The target was a DUF192 domain-containing protein from an unclassified Sphingomonas. Its binding site consisted mostly of loops, flanked by helix and strands, and mixed aromatic, aliphatic and charged side chains. All structures and binding outcomes described here were predicted by computation, not measured.

Target sequence: MRNVVTSFTSDSAEKVAGSSRIVSVRITGAGGDHVFQAELACTEAEQLRGLMFRTDLVPESAMLFAPYPPDGSEPRETSFWMKDTPSSLDILFVRADGTIAQIAENTVPFSKASIPSGEPVSAVLELCAGRVSELGISETDLVSWSAIGEYNRHA

The starting binder was a nanobody: QVQLQESGGGLVQAGGSLRLSCAASGSISSDNIRGWYRQAPGKQRELLASIDDDGDTEYADSVKDRFTISRDNAKNTVYLQINSLKPEDTAVYYCNSADFGDGRSGDIYWGQGTQVTVSS

Predicted structure:
Amino acid sequence: MRNVVTSFTSDSAEKVAGSSRIVSVRITGAGGDHVFQAELACTEAEQLRGLMFRTDLVPESAMLFAPYPPDGSEPRETSFWMKDTPSSLDILFVRADGTIAQIAENTVPFSKASIPSGEPVSAVLELCAGRVSELGISETDLVSWSAIGEYNRHA
Amino acid sequence: QVQLQESGGGLVQAGGSLRLSCAASGSISSDNIRGWYRQAPGKQRELLASIDDDGDTEYADSVKDRFTISRDNAKNTVYLQINSLKPEDTAVYYCNSADFGDGRSGDIYWGQGTQVTVSS
Repeated sequence: MRNVVTSFTSDSAEKVAGSSRIVSVRITGAGGDHVFQAELACTEAEQLRGLMFRTDLVPESAMLFAPYPPDGSEPRETSFWMKDTPSSLDILFVRADGTIAQIAENTVPFSKASIPSGEPVSAVLELCAGRVSELGISETDLVSWSAIGEYNRHA
Repeated sequence: QVQLQESGGGLVQAGGSLRLSCAASGSISSDNIRGWYRQAPGKQRELLASIDDDGDTEYADSVKDRFTISRDNAKNTVYLQINSLKPEDTAVYYCNSADFGDGRSGDIYWGQGTQVTVSS
């Protein structure tokens, strides 16, 4: 029967091995609504890897690092870098309430320079470089996505 | 656990120079990445220079011909030599340390900042 709020041991339709899970990420603001089909990096291993070594990105590519930190602990300030990352990116650091703490645009491929979030964050969204400017995305915009597991239910 | 202390700021005339220092204490990894940033009132914090554990450096285009980052690993200290100072270089200067390991993200530690004021 059903019912009920289910056990988390039952799988939603999981993608086959070897492919990333895709989630819809929405950015809403004065510039309008923008939706990205983002690869999800939710485990520690996935988040450590991120977009390293990727040479197959297209302009619509995105990756969502959520939850951050991946072990479920309280949000904390983090830093990212572009080591081993061949594609220039726009990096959005997202607070627990979905607002944007900081945007680092046009990051330098392969750079070992530290890119700090500036404050505690609970997710990170990476887009191809130039997408933030092209779409008029700013730090006043709100980021949301489909709930994955937890109580992050949405209509 | 890791503490960073900047020093060497102050008031200087345009065209002058300062040497900023950032001493680290606590358990800091020898393979950390060190950086210098600045923040003027009402502006975002801006990366100026970084130096990795191998001594490789990166600079913002706006300062690459006037600023030099260096490190002394025996003293756990990084320096920023800032030359040919202009009034627009007036800001609080911060150092940081980050340890990424082999991943895309890492812990970051900040100093409290040191004020640099350039009079015209």

Residues were numbered sequentially along each chain, not by an antibody scheme. The binder's CDR3 loop lay along target residues Arg76 to Trp81, while CDR2 and the framework met the stretch from Ser111 to Pro116. Each mutant was compared with its parent, the best design up to that point.

The first mutant had leucine in place of Ser105, a CDR3 residue resting against target Phe80. The substitution was a predicted gain for binding and was kept. Leucine retained that contact and also reached target Gln47, Leu48, Phe65 and Tyr68, probably filling a largely nonpolar recess that serine was too small to occupy.

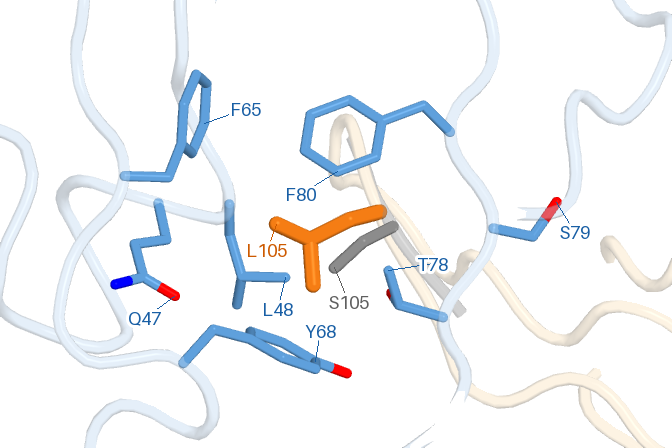
Leucine (orange) in place of binder Ser105 (gray), with target residues in blue, including Leu48, Phe65, Tyr68 and Phe80. In every panel, a dashed line is a polar contact in that particular model; the discussion ignores those that don't recur across predictions.

In CDR1, valine was put in place of Ile33, which touched target Trp81. This mutant was predicted to engage the target more strongly than its parent and succeeded it. Valine touched the same tryptophan, so the contacts did not explain the gain.

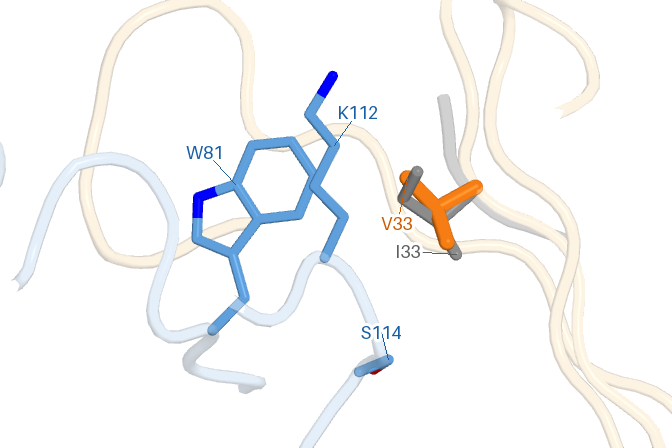
Valine in place of binder Ile33, near target Trp81, Lys112 and Ser114.

Threonine in place of Asn96 was combined with leucine in place of Arg104, both in CDR3. The asparagine only grazed target Ser114 and Pro116. The arginine lay against target Leu48, Met52 and Phe80, hydrogen-bonded to Thr85 and the Trp81 backbone, and formed a salt bridge with Glu126. The pair left the modelled hold far looser and was discarded. Thr96 made no lasting contact. Leu104 kept the main-chain bonds to target Leu48 and Trp81, but lacked arginine's polar side-chain contacts, a plausible part of the loss.

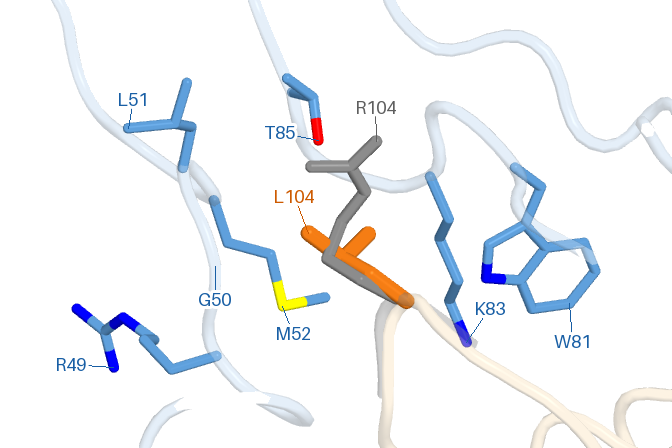
Leucine in place of binder Arg104, near target Arg49, Met52, Trp81 and Thr85.

Leucine in place of Arg104, the partner of target Glu126, was then paired with glutamine in place of the lightly engaged Asn96. The prediction made this binder less potent than the parent, which was retained. Gln96 still brushed target Ser114 and Pro116, while the salt bridge was again absent. The milder loss suggested that position 96 also mattered, at least alongside Leu104.

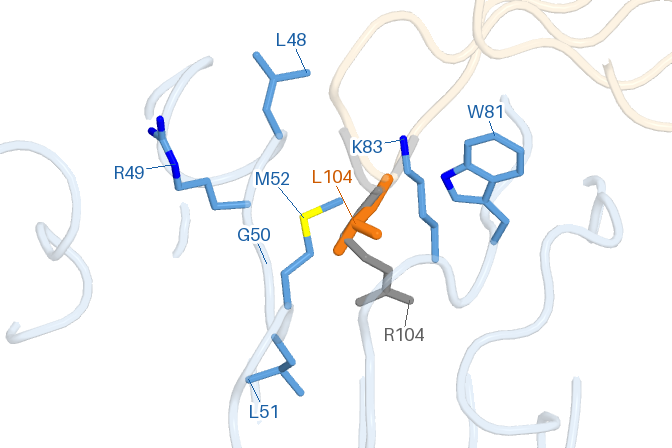
Leucine in place of binder Arg104, near target Leu48, Gly50, Met52 and Trp81.

Another CDR3 mutant had tryptophan in place of Phe100, whose ring sat against target Ser79, Phe80, Trp81 and Ser114. It underperformed the parent in computed binding and was dropped. Tryptophan kept those neighbours and added a hydrogen bond to the Ser79 backbone, but contacts shifted around binder Arg104 and Leu105, and binder Asp54 lost its salt bridge to target Lys112. The larger ring may have disturbed the surrounding fit.

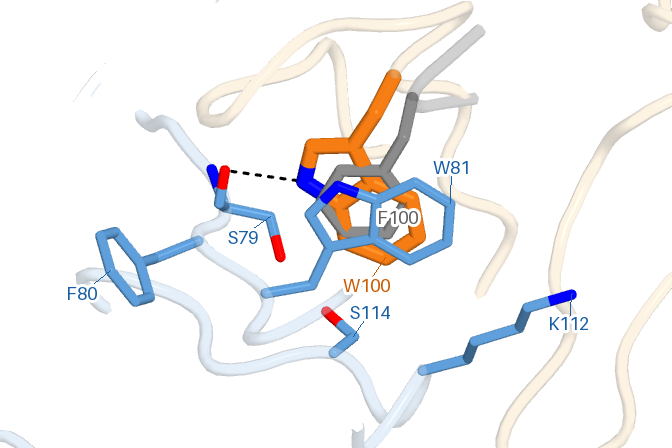
Tryptophan in place of binder Phe100, near target Ser79, Phe80, Trp81 and Ser114.

Serine in place of Asp53, a CDR2 residue without stable contact, accompanied valine in place of Ile108, which lay in CDR3 against target Glu77, Thr78, Ser79 and Pro116. Carrying both, the binder was improved in predicted binding and became the parent. Ser53 remained unengaged, Val108 gave up Pro116, and a salt bridge to target Lys112 passed from binder Asp54 to Asp56. CDR2 may have settled more favorably, but neither substitution could be credited alone.

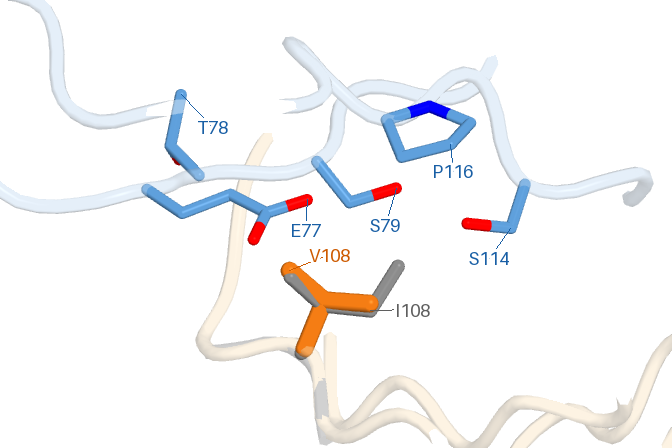
Valine in place of binder Ile108, near target Glu77, Thr78, Ser79 and Pro116.

Glutamine was tried in place of Gly101, a CDR3 residue that skimmed target Trp81 and Lys83. This amounted to a loss for predicted binding and was not kept. Glutamine found no steady partner, and binder Tyr37, Ser50 and Asp52 lost contacts with target Ser114, Ala113 and Lys112, respectively. The loop may have needed glycine's backbone freedom.

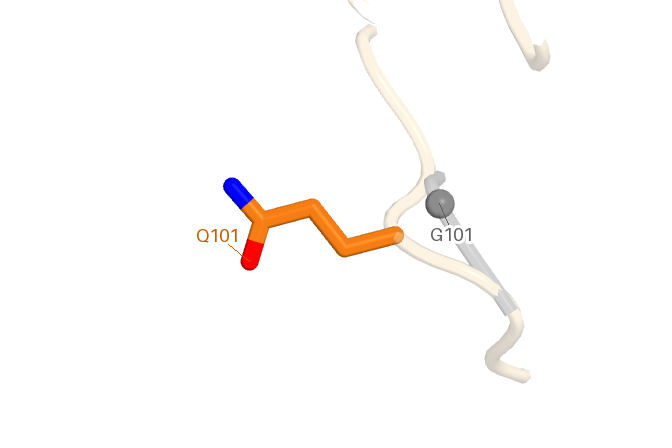
Glutamine in place of binder Gly101, with no target residue close enough to be drawn.

Nearby, serine was put in place of Gly103, whose backbone hydrogen-bonded to target Trp81. The mutant engaged the target less strongly in the model and was set aside. Serine preserved the bond and added contact with target Leu48, yet binder Tyr37 and Ser50 lost their contacts. A side chain here possibly altered how the whole binder sat.

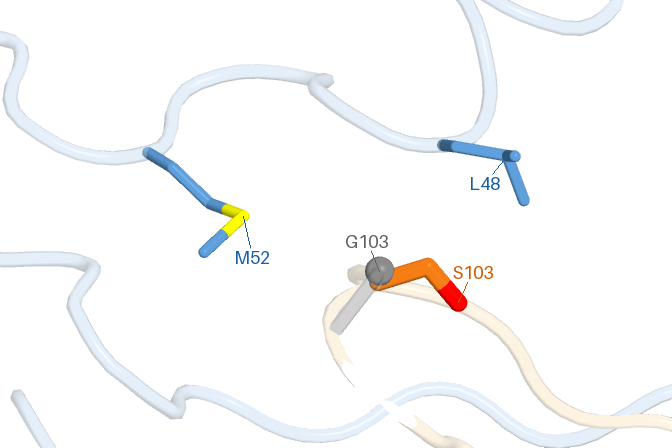
Serine in place of binder Gly103, near target Leu48 and Met52.

Isoleucine in place of Asp31, which had no settled contact in CDR1, came with glycine in place of Asp102, a CDR3 residue lightly touching target Met52 and Lys83. Together they loosened the predicted hold, and the parent stood. Ile31 reached target Trp81, while Gly102 only grazed Met52. Removing negative charge near target Lys83 may have outweighed the added packing.

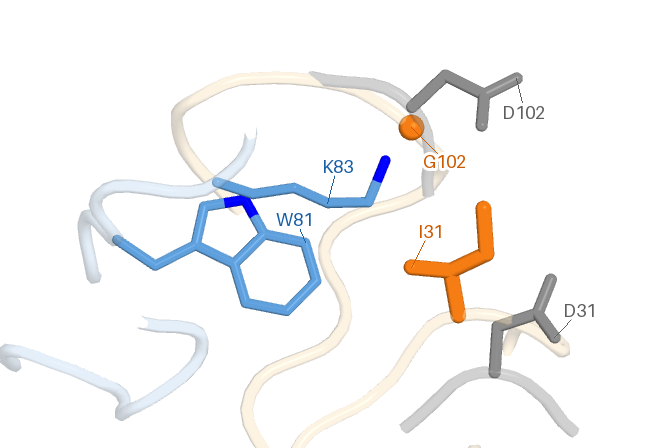
Isoleucine in place of binder Asp31 and glycine in place of Asp102, near target Trp81 and Lys83.

Proline was introduced in place of Ser29, another CDR1 residue without a steady partner. The binder was computed to be about as potent as the parent, which was retained. Proline likewise made no lasting contact, and the loop apparently tolerated its rigidity.

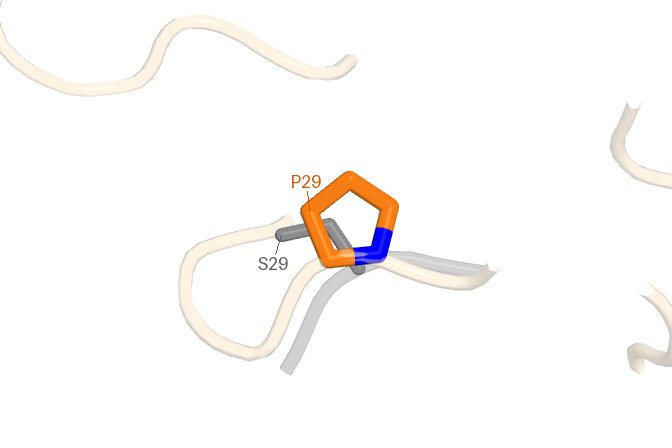
Proline in place of binder Ser29, with no target residue near enough to appear.

Isoleucine in place of Asp31 was next joined by asparagine in place of Asp99 in CDR3; neither aspartate had a stable target contact. This binder fell short of the parent in predicted binding and was dropped. Ile31 again met target Trp81, Asn99 stayed unengaged, and binder Tyr37, Ser50 and Asp56 lost contacts. Ile31 was a suspect in both its mutants, but was never tested alone.

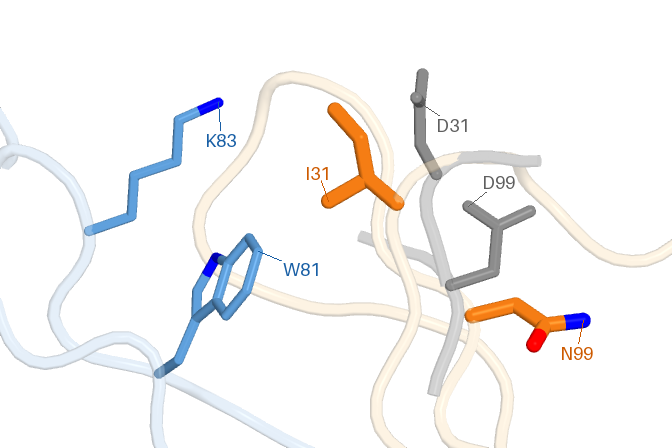
Isoleucine in place of binder Asp31 and asparagine in place of Asp99, with target Trp81 and Lys83.

Threonine in place of Val33, the neighbour of target Trp81, was paired with leucine in place of Glu58, which hydrogen-bonded from CDR2 to target Ser111 and the Lys112 backbone. With these substitutions the binder was impaired in modelled binding, and neither was kept. Thr33 left Trp81 for target Lys112, Ala113 and Ser114, while Leu58 merely brushed Ala113. Either the lost packing or the lost glutamate bonds could have been responsible.

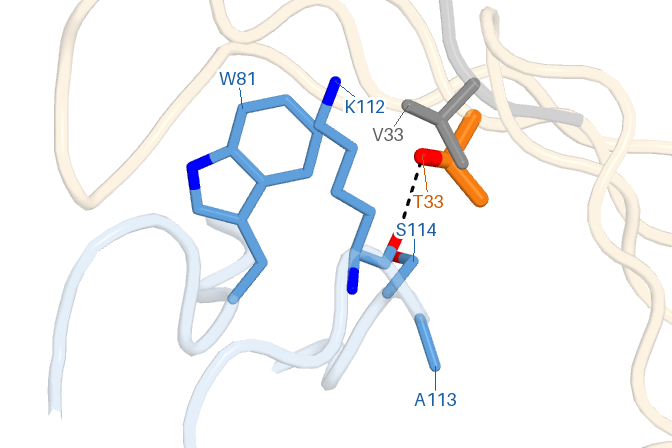
Threonine in place of binder Val33, near target Trp81, Lys112, Ala113 and Ser114.

Serine was tested alone in place of Arg104, which reached target Thr85 and Glu126. The prediction counted this a loss for binding, and arginine stayed. Serine kept the main-chain bonds and hydrogen-bonded to the backbone of target Gln47 and Leu48, but these presumably could not replace the salt bridge and the longer side chain's packing.

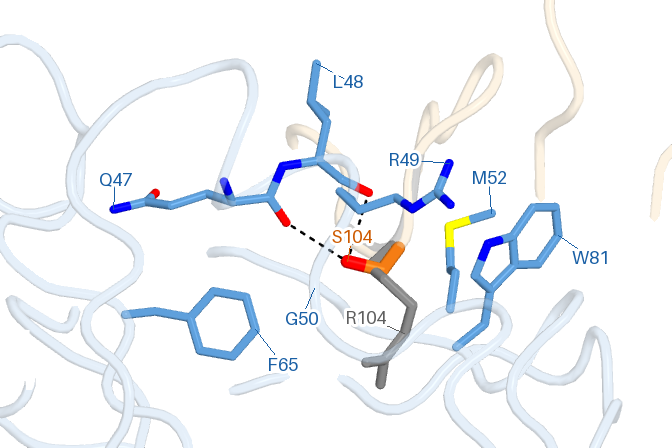
Serine in place of binder Arg104, near target Gln47, Leu48, Met52 and Trp81.

Tyrosine in place of Arg104 changed the same link to target Thr85 and Glu126. This mutant was predicted to engage the target far less strongly than the parent and was discarded. The ring packed widely, reaching target Leu51, Phe65 and Thr85, and even hydrogen-bonded to Glu126. A rigid, neutral ring was apparently a poor substitute for a flexible cation beside that carboxylate.

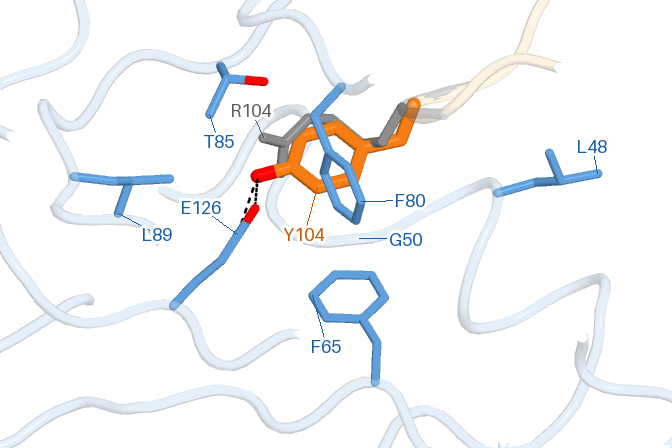
Tyrosine in place of binder Arg104, near target Phe65, Phe80, Thr85 and Glu126.

Asparagine was put in place of Asp102, at the fringe of target Met52 and Lys83. It left the computed hold looser and was not adopted. Asparagine grazed target Leu48 and Met52 but no longer Lys83. Since the side chains were similar in size, the negative charge probably mattered.

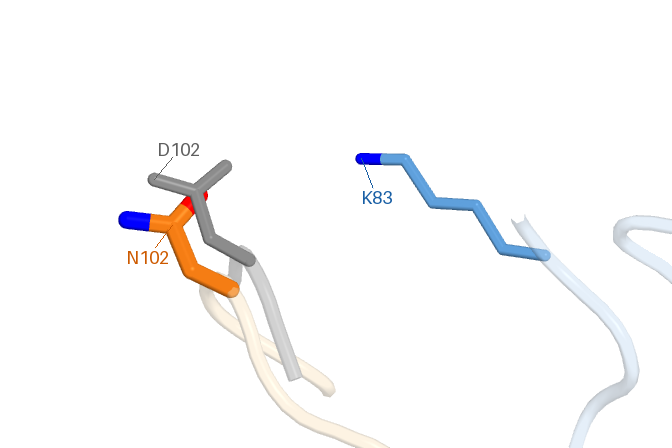
Asparagine in place of binder Asp102, near target Lys83.

Proline in place of the unengaged Ser29 was combined with glycine in place of Asp102, which skirted target Met52 and Lys83. The expected binding was weaker than the parent's, and the pair was dropped. Pro29 remained unengaged, and Gly102 still grazed both residues. Because proline alone had changed little, losing the aspartate was the likelier cause.

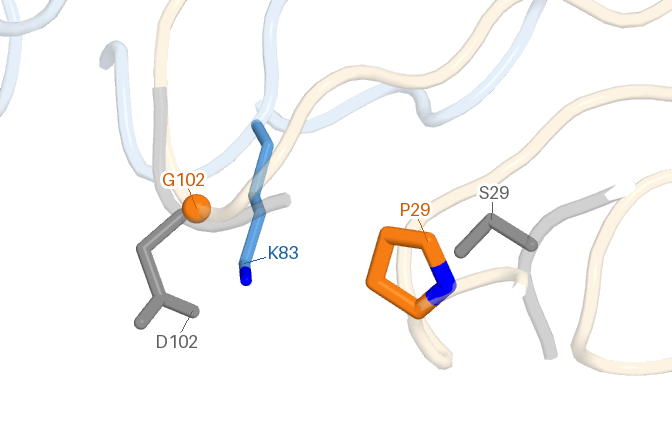
Proline in place of binder Ser29 and glycine in place of Asp102, with target Lys83.

The best design carried valine in place of Ile33, serine in place of Asp53, leucine in place of Ser105 and valine in place of Ile108. It was predicted to bind far better than the starting nanobody, with a confidently modelled interface.

Final sequence: QVQLQESGGGLVQAGGSLRLSCAASGSISSDNVRGWYRQAPGKQRELLASIDSDGDTEYADSVKDRFTISRDNAKNTVYLQINSLKPEDTAVYYCNSADFGDGRLGDVYWGQGTQVTVSS

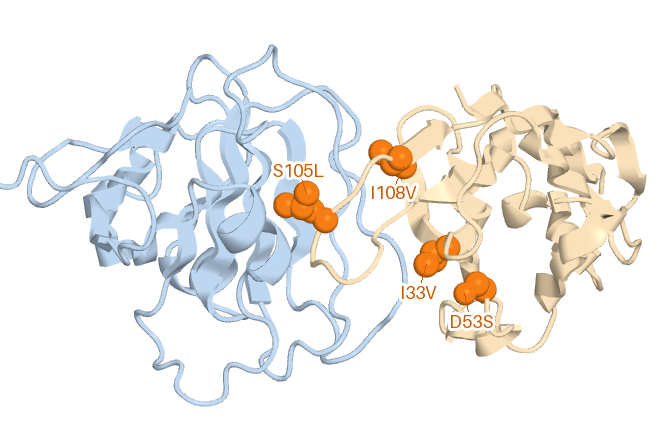
The final complex, with the target pale blue, the binder pale orange and the side chains that differed from the start as orange spheres.

The predictions favored an interface carried by CDR3: arginine at 104 to pair with target Glu126, leucine at 105 against target Phe65, Tyr68 and Phe80, and phenylalanine at 100 beside target Trp81. They also favored glycine at binder positions 101 and 103, aspartate at 102, valine at 33, and Ser53 together with Val108. Around this core, binder Asp107 paired with target Arg76, the acidic Asp52, Asp56 and Glu58 of CDR2 met target Ser111 and Lys112, and framework Tyr37 and Trp110 covered target Pro116.

The changes to avoid were replacing Arg104, enlarging Phe100 or either glycine, and neutralizing Asp102. Added contacts alone were a poor guide: many mutants with weaker predicted binding drew binder Asp31 toward target Lys83 while giving up the hold of Tyr37 and Ser50 on the target loop from Ala113 to Pro116.